# Reading mutations in a nanobody against a DUF4326 protein

The target is a DUF4326 domain-containing protein from the Terrabacteria group, possibly a single domain of it.

Target sequence: MQKVVNRRKDREEVYIGRGSKWGNPFKVGEHGAKGECVQLFTEWICRGEGRYLLNQLGELEGKTLGCYCAPKGGTDHTHRPWVCHGQVLLALLQHRRAKLSRRAAA

The site combines loops, carrying P25, F26, H31 and E49, with helices carrying L40, W44, Y52 and Q56. Our binder is a nanobody, numbered sequentially rather than by an antibody scheme.

Starting nanobody: EVQLQESGGGLVQAGGSLRLSCAASGSIFRVISTGWYRQAPGKQREVVAVIKSSGITGYVDSVKGRFTISRDNAKNTVYLQMNSLKPEDTAVYYCNVLLSTRPLKYEWGKGTLVTVSS

In silico complex, binder last:
């Protein structure tokens, strides 16, 4: 099960925070509250300038993701409300896996 | 309000280089991100390159290693250096800036034509 972890508490295999291409460009306080910035990230990566990353999601497949916004102990896309853009990335990865499984079964 | 003007397009042979500029009439200091897009005849406009306010860049796979986006805040200008150009790069190139989040608001340039001959 892929997770996003807080790099201050756990090891990650891929960093997805600010300073990486996967980082959320929307800052809490400046552009909105925490949940709003996660929603803005979702809009940005799915329908905005970040959508080029959708074709690059394979880089993250099977890897533990890390940032500073994940809760202690880590999380994934099944835990609501979303507090970390890594949960958006994990949801996109799960959608990608489901799509690939459907093609293989056809 | 920010107005954008692209320049630097033209005709170039395959393998050649061009540098596109996107000059802003207002400060781009507060923009969240700036992007270059292109639209080839009969195709949908696609993202080419993005530069975030942090300076982090991203590229669509088809231009990685050939194109470089950069920003000069003092000149309020964003650049796209295009090297190793291919006929498939022929398109009208547009810049935009992401200005606000409530609602998400972009400003677009008018476009500059790039033609790459074989």
């Amino acid at each position: 099960m892929q997770k996003v972890v807080n790099r201050r508490k756990d090891r990650e295999e891929v960093y997805i925070g600010r300073g990486s291409k996967w980082g959320n460009p929307f800052k809490v306080g400046e552009h909105g509250a925490k949940g709003e910035c996660v929603q803005l990230f979702t809009e940005w990566i799915c329908r905005g300038e970040g959508r080029y990353l959708l074709n690059q999601l394979g880089e993250l497949e099977g890897k533990t993701l890390g940032c500073y916004c994940a809760p202690k102990g880590g999380t994934d896309h099944t835990h609501r409300p979303w507090v970390c853009h890594g949960q958006v990335l994990l949801a996109l990865l799960q959608h990608r896996r489901a799509k690939l499984s459907r093609r293989a079964a056809a | 309000e920010v107005q954008l003007q692209e320049s630097g397009g033209g005709l170039v042979q395959a393998g050649g280089s061009l540098r596109l500029s996107c000059a802003a009439s207002g400060s781009i200091f507060r923009v969240i991100s700036t992007g270059w897009y292109r639209q080839a005849p009969g195709k949908q406009r696609e993202v080419v390159a993005v530069i975030k306010s942090s300076g982090i860049t991203g590229y669509v796979d088809s231009v990685k290693g050939r194109f470089t986006i950069s920003r000069d805040n003092a000149k309020n200008t964003v650049y796209l250096q295009m090297n190793s150009l291919k006929p498939e790069d022929t398109a009208v190139y547009y810049c935009n800036v992401l200005l606000s989040t409530r609602p998400l608001k972009y400003e677009w340039g008018k476009g500059t034509l790039v033609t790459v001959s074989s």

Every structure and verdict here is computed, and none has been tested by experiment. All mutations are in the nanobody, and each design is compared with its parent, the best design so far.

## K52→R + S54→N

In CDR2, K52 hydrogen-bonds to the backbone of target K21 and G23 and rests on P25 and W44, while S54 has no steady partner. Are these mutations worth keeping?

Yes, predicted binding improves, and this becomes the parent. R52 keeps the backbone bonds and the W44 contact, and N54 grazes target R18 and G19. Arginine's broad hydrogen-bonding tip may suit the exposed backbone, though either mutation could be responsible.

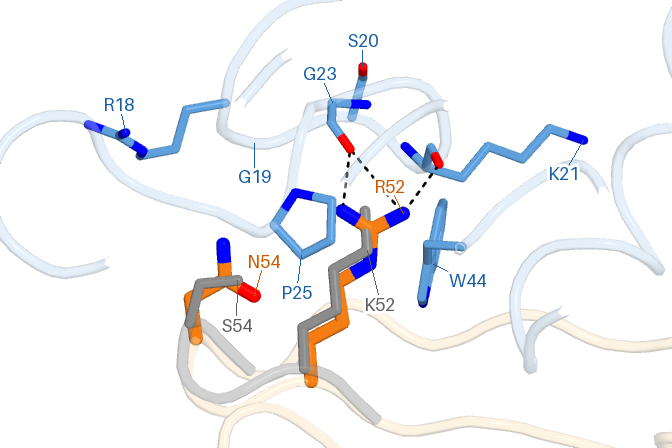
K52→R + S54→N beside target R18, K21, G23 and W44, with old side chains gray, new ones orange and target residues blue. Here and below, any dashes link polar atoms that lie close in one sampled model; the discussion ignores those that don't recur across predictions.

## V31→I + S100→F

Neither V31 in CDR1 nor S100 in CDR3 steadily touches the target. Would you expect this pair to destabilise the complex?

No, it is predicted to be far more stable, and both are carried forward. F100 lies against target H31, and binder Y106 gains a hydrogen bond to the backbone of target E49. Since I31 still has no partner, the new ring is the likelier cause, though it is not tested alone.

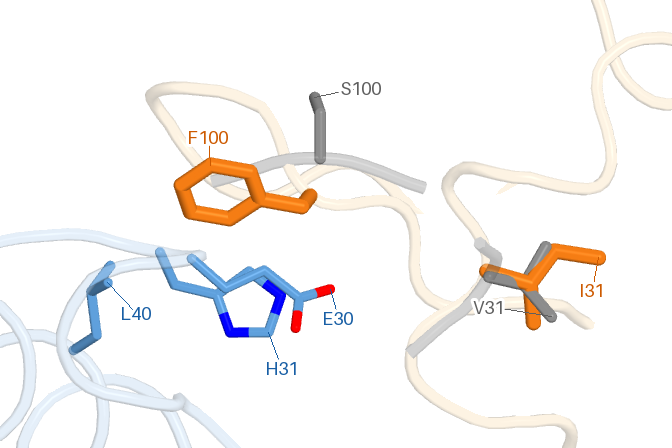
V31→I + S100→F with target E30, H31 and L40.

## Y59→E + F100→N

Y59 in CDR2 bonds through its backbone to target Q56, and F100 leans on target H31. Does the mutant attach better?

No, it is predicted to attach less well. Both contacts survive, so they do not explain the decline. Perhaps small, polar asparagine covers the histidine less effectively.

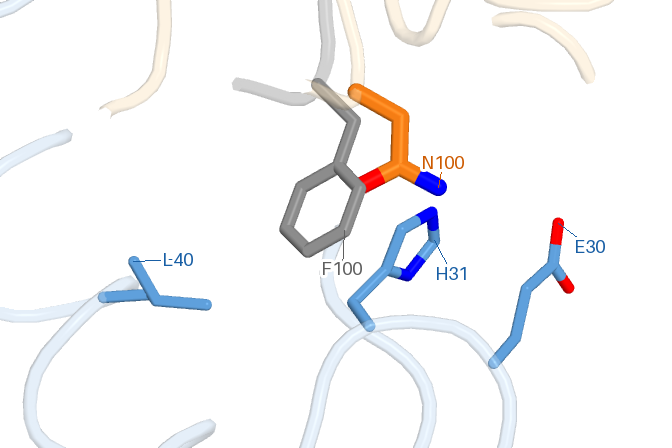
F100→N near target E30, H31 and L40.

## F100→S + Y106→F

F100 touches target H31, while Y106 in CDR3 lies against target E49 and bonds to its backbone. Do these mutations help, hurt or make no difference?

They hurt predicted binding badly, leaving no reliable placement on the target. Removing a ring at 100 and a hydroxyl at 106 plausibly weakens both holds at once.

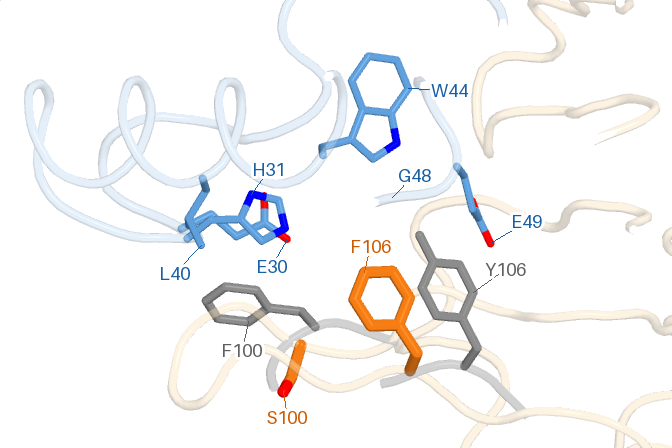
F100→S + Y106→F with target H31, L40, W44 and E49.

## Y59→L + F100→L

Here leucine replaces Y59, backbone-bonded to target Q56, and F100, the partner of target H31. Is the exchange worth adopting?

No, predicted binding falls sharply. The same contacts persist and offer no explanation. A branched side chain may be a poor substitute for a flat ring at one position or both.

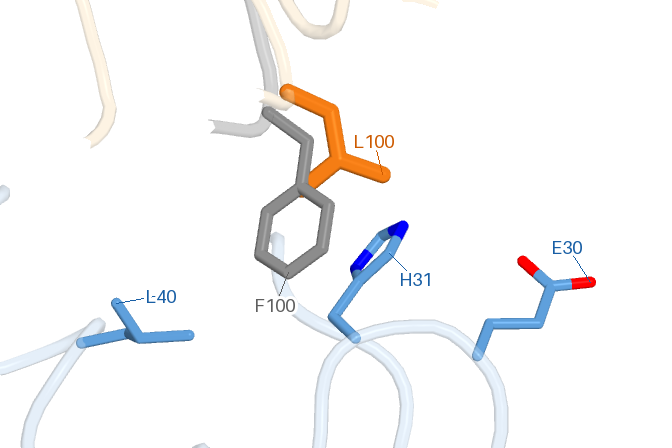
F100→L beside target E30, H31 and L40.

## R52→L + F100→N

R52 bonds to the backbone of target K21 and G23 and touches P25 and W44; F100 meets target H31. Should this destabilise the complex?

Yes, the predicted loss is large. N100 still reaches H31, but L52 retains only P25. Leucine's side chain cannot donate hydrogen bonds, which probably explains why this fares worse than the earlier N100 design.

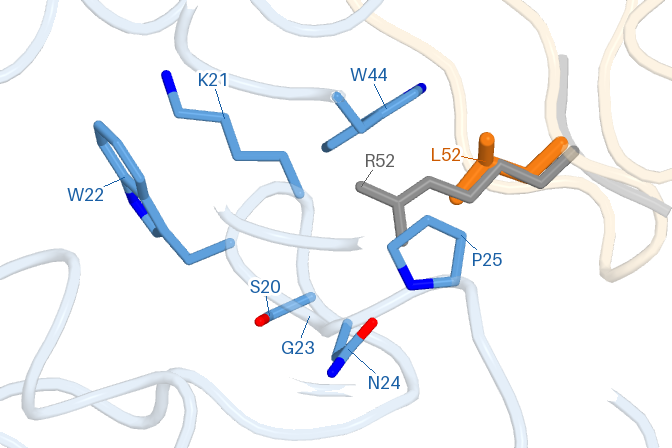
R52→L facing target K21, G23, P25 and W44.

## R52→I + L104→R

R52 holds the target backbone at K21 and G23, and L104 in CDR3 sits on target F26 and L40. Will the nanobody attach more firmly?

No, predicted attachment is far poorer, with no trustworthy pose. The pair likely removes hydrogen bonds from a polar loop while pushing a charge onto a greasy patch.

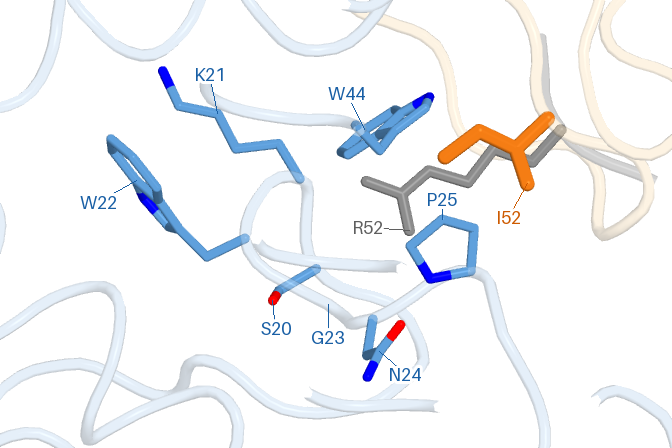
R52→I with target K21, G23, P25 and W44.

## F100→Y + Y106→I

F100 rests on target H31, and Y106 both touches and hydrogen-bonds target E49. Helpful, harmful or neutral?

Harmful, by prediction. Y100 adds a bond to the backbone of H31, but I106 only brushes E49. Binder S33 also loses its bond to E49, while binder N96 gains one. The disturbance around E49 may outweigh anything the new hydroxyl offers.

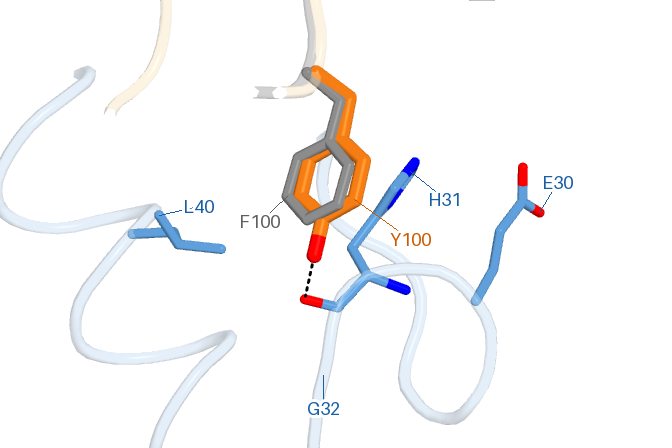
F100→Y near target E30, H31, G32 and L40.

## P103→S + L104→V

In CDR3, P103 has no steady target contact, and L104 covers target F26 and L40. Would you keep these mutations?

Yes, predicted binding improves, and this is the new parent. S103 makes no steady contact and V104 keeps only F26, but binder F100 now reaches F26 too, and binder I32 regains target H31. A freer backbone or a smaller neighbour may let the phenylalanine settle in.

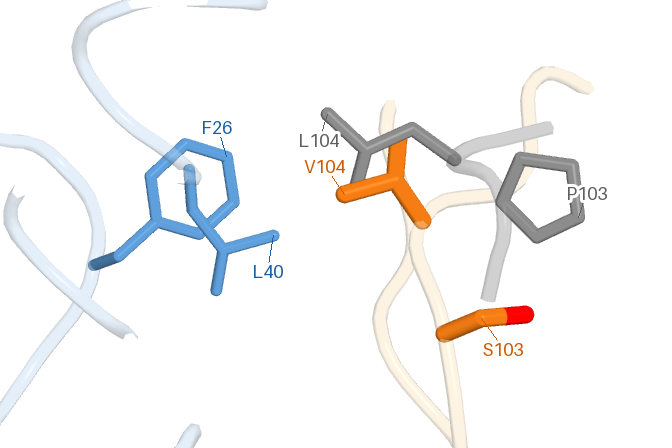
P103→S + L104→V with target F26 and L40.

## V104→I + Y106→I

V104 touches target F26, and Y106 bonds to the backbone of target E49. Is the complex likely to be destabilised?

Yes, severely: the prediction yields no dependable arrangement. Isoleucine cannot replace tyrosine's hydrogen bonding. Because I106 appeared earlier in a milder decline, I104 may contribute too, though the backgrounds differ.

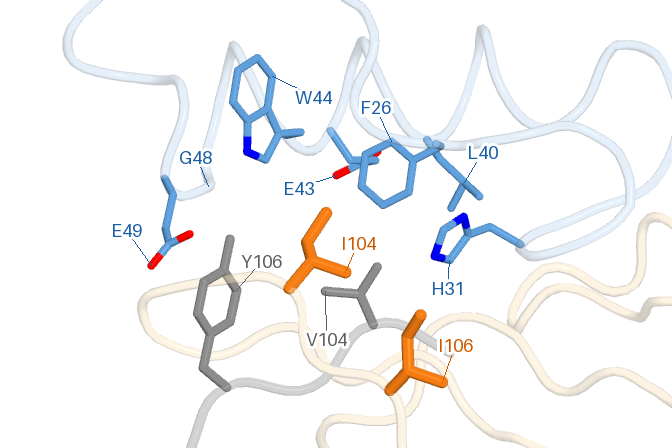
V104→I + Y106→I among target F26, L40, W44 and E49.

## R52→S + I56→E

R52 bonds to target K21 and G23, and its CDR2 neighbour I56 lies on target G19 and K21. Does attachment improve?

No, it is predicted to be much worse, and the pose is uncertain. Glutamate might seem a good partner for K21, but serine is probably too short to do arginine's job, and isoleucine's nonpolar contact goes as well.

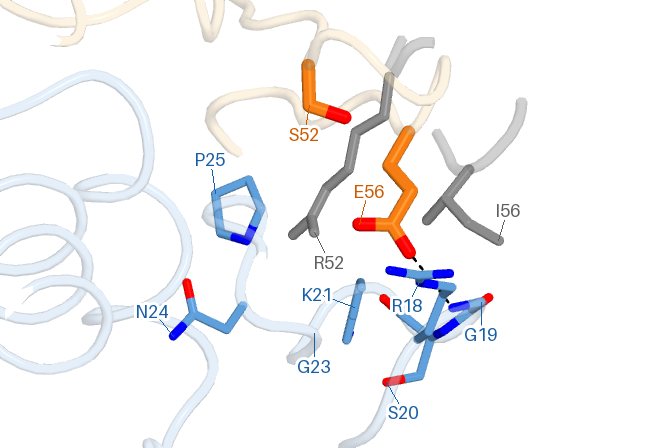
R52→S + I56→E along target G19, K21 and G23.

## Y59→L + V104→I

Y59 has its backbone bond to target Q56, and V104 meets target F26. How would you rate this pair?

It hurts predicted binding greatly. L59 keeps the bond and I104 adds target L40, but binder F100 loses F26. The bulkier 104 may displace the ring. Still, L59 has now featured in two large declines, so tyrosine may matter in ways the contacts miss.

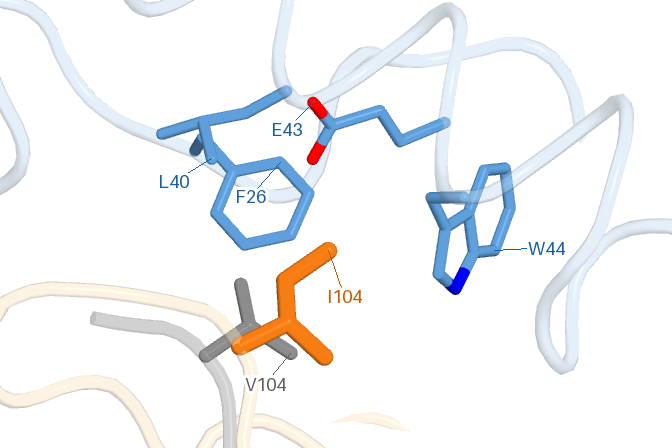
V104→I beside target F26, L40 and W44.

## R52→L + N54→S

R52 bonds to the backbone of target K21 and G23, and in this parent N54 bonds to that of target R18. Are the replacements worth having?

No, predicted binding drops steeply. L52 touches only target P25 and S54 has no steady partner, so CDR2 loses its hydrogen bonds to this loop. Farther off, binder Y106 loses its bond to target E49 and binder K64 its salt bridge with target E59, suggesting a wider shift.

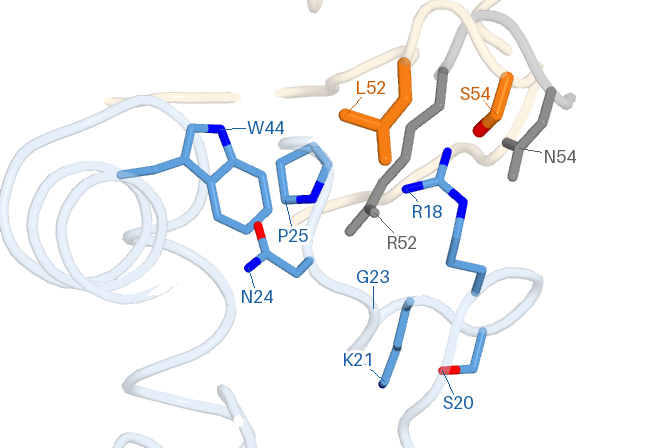
R52→L + N54→S with target R18, K21, G23 and P25.

## I32→S + Y59→H

I32 in CDR1 nestles against target P25, F26 and H31, while Y59 bonds to target Q56. Would this unsettle the complex?

Yes, it is predicted to be far less stable, with no convincing pose. Serine probably leaves those rings poorly covered, although H59 may share the blame.

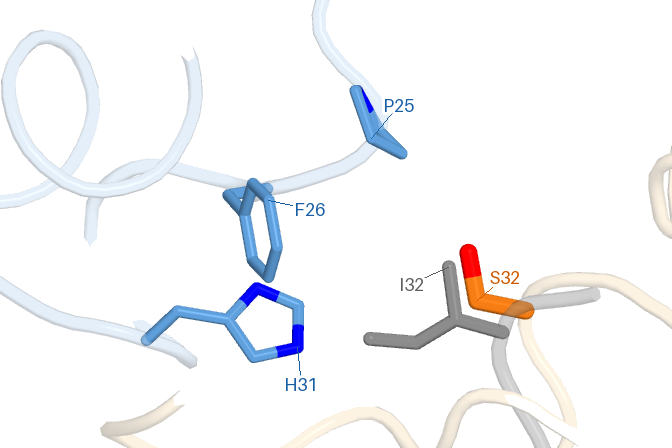
I32→S against target P25, F26 and H31.

## G58→P + F100→T

G58 in CDR2 just skims target Y52, and F100 now spans target F26, H31 and L40. Does this design hold on better?

No, predicted attachment is far weaker, and no placement is credible. Threonine is likely too small to span that patch, and proline may strain a backbone suited to glycine.

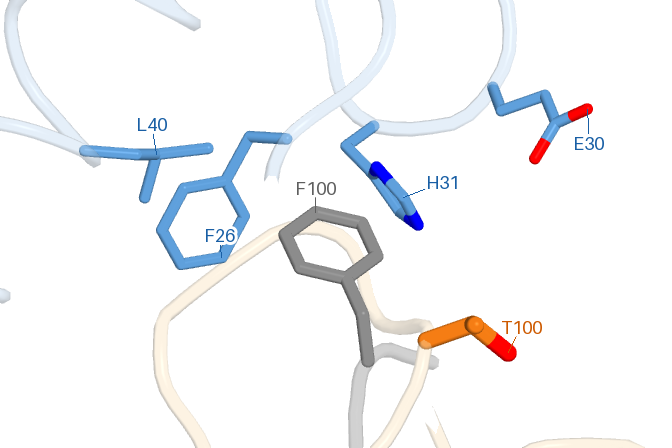
F100→T with target F26, H31 and L40.

## R52→K + G58→S

R52 bonds to target K21 and G23 and touches W44; G58 lightly meets target Y52. Help, harm or no change?

The prediction is great harm, without a secure pose. Lysine made those same bonds in the starting nanobody, so suspicion also falls on position 58, which may lack room for a side chain.

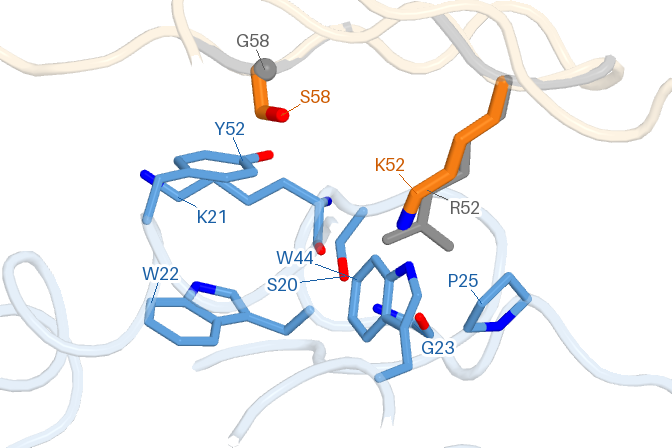
R52→K + G58→S laid onto the parent's pose, near target K21, G23, W44 and Y52.

## L98→V + F100→I

L98 in CDR3 grazes target F26, W44 and E49, and F100 covers target F26, H31 and L40. Should we adopt these mutations?

No, predicted binding declines greatly, and the pose is unresolved. Both replacements are hydrophobic but smaller and branched near the backbone, so shape may matter as much as greasiness.

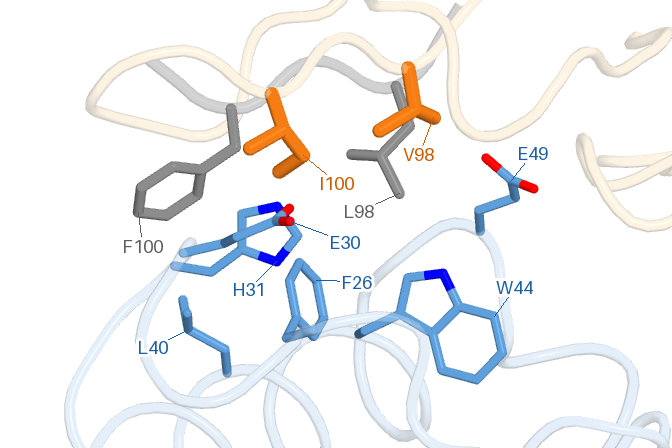
L98→V + F100→I among target F26, H31, L40 and W44.

## Y59→P + L98→M

Y59 bonds through its backbone to target Q56, and L98 lightly touches target F26, W44 and E49. Do you expect destabilisation?

Yes, the predicted loss is large, with no reliable docking. Proline lacks a backbone NH and restricts the chain, which could break the Q56 bond. Methionine's part cannot be separated out.

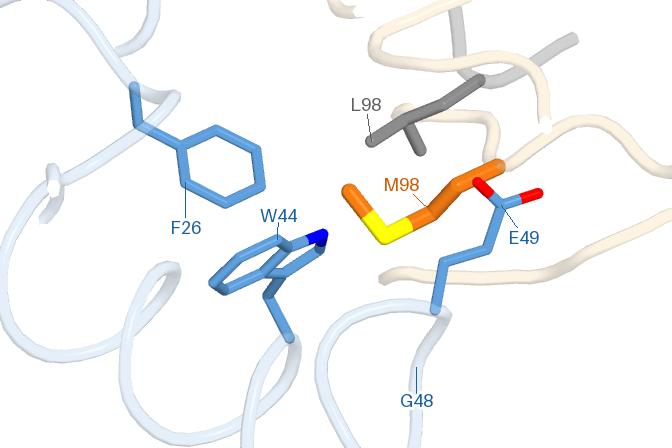
L98→M near target F26, W44 and E49.

## R52→L + F100→N

This pair returns on a parent where R52 still holds target K21 and G23, and F100 reaches target F26 and L40 as well as H31. Is attachment any better?

No, it is predicted to be far worse, this time without a credible pose. Nothing gained since appears to compensate for losing both the hydrogen bonds and the ring.

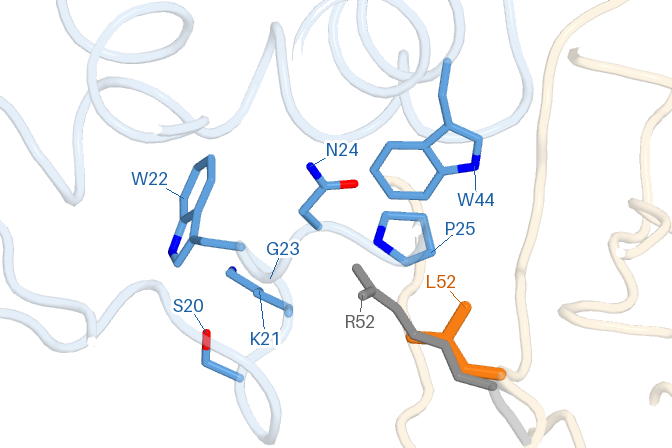
R52→L beside target K21, G23, P25 and W44.

## What this target wants

The best design carries V31→I + K52→R + S54→N + S100→F + P103→S + L104→V. Its interface is confidently modelled, and its predicted binding is far better than the start's.

Final nanobody: EVQLQESGGGLVQAGGSLRLSCAASGSIFRIISTGWYRQAPGKQREVVAVIRSNGITGYVDSVKGRFTISRDNAKNTVYLQMNSLKPEDTAVYYCNVLLFTRSVKYEWGKGTLVTVSS

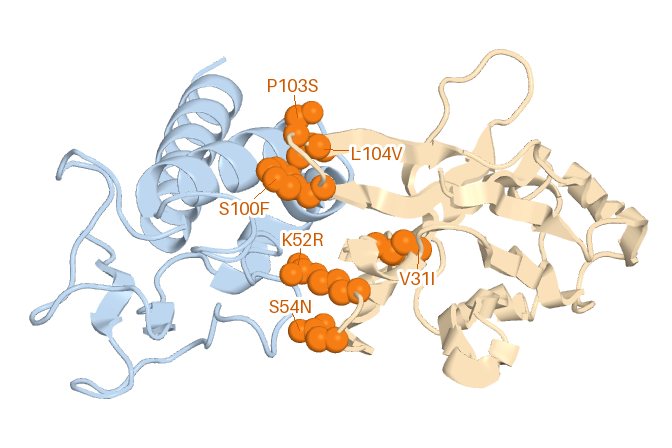
The whole final complex, with the target pale blue, the binder pale orange and side chains that differ from the start as orange spheres.

The predictions favor hydrogen-bond donors facing the target's R18 to G23 backbone, supplied by binder R52 and N54. Over the target's P25, F26, H31 and L40 patch, they favor nonpolar cover: isoleucine at 32, phenylalanine at 100 and a compact valine at 104. Target E49 is held by binder S33 and Y106, while binder Y59 and D61 bond to target Q56 and binder K64 pairs with target E59.

The predictions disfavor short or purely hydrophobic residues at 52, non-aromatic residues at 100, and replacing G58, Y59 or Y106. Because mutations always come in pairs here, each of these preferences is an inference about one position from designs that change two.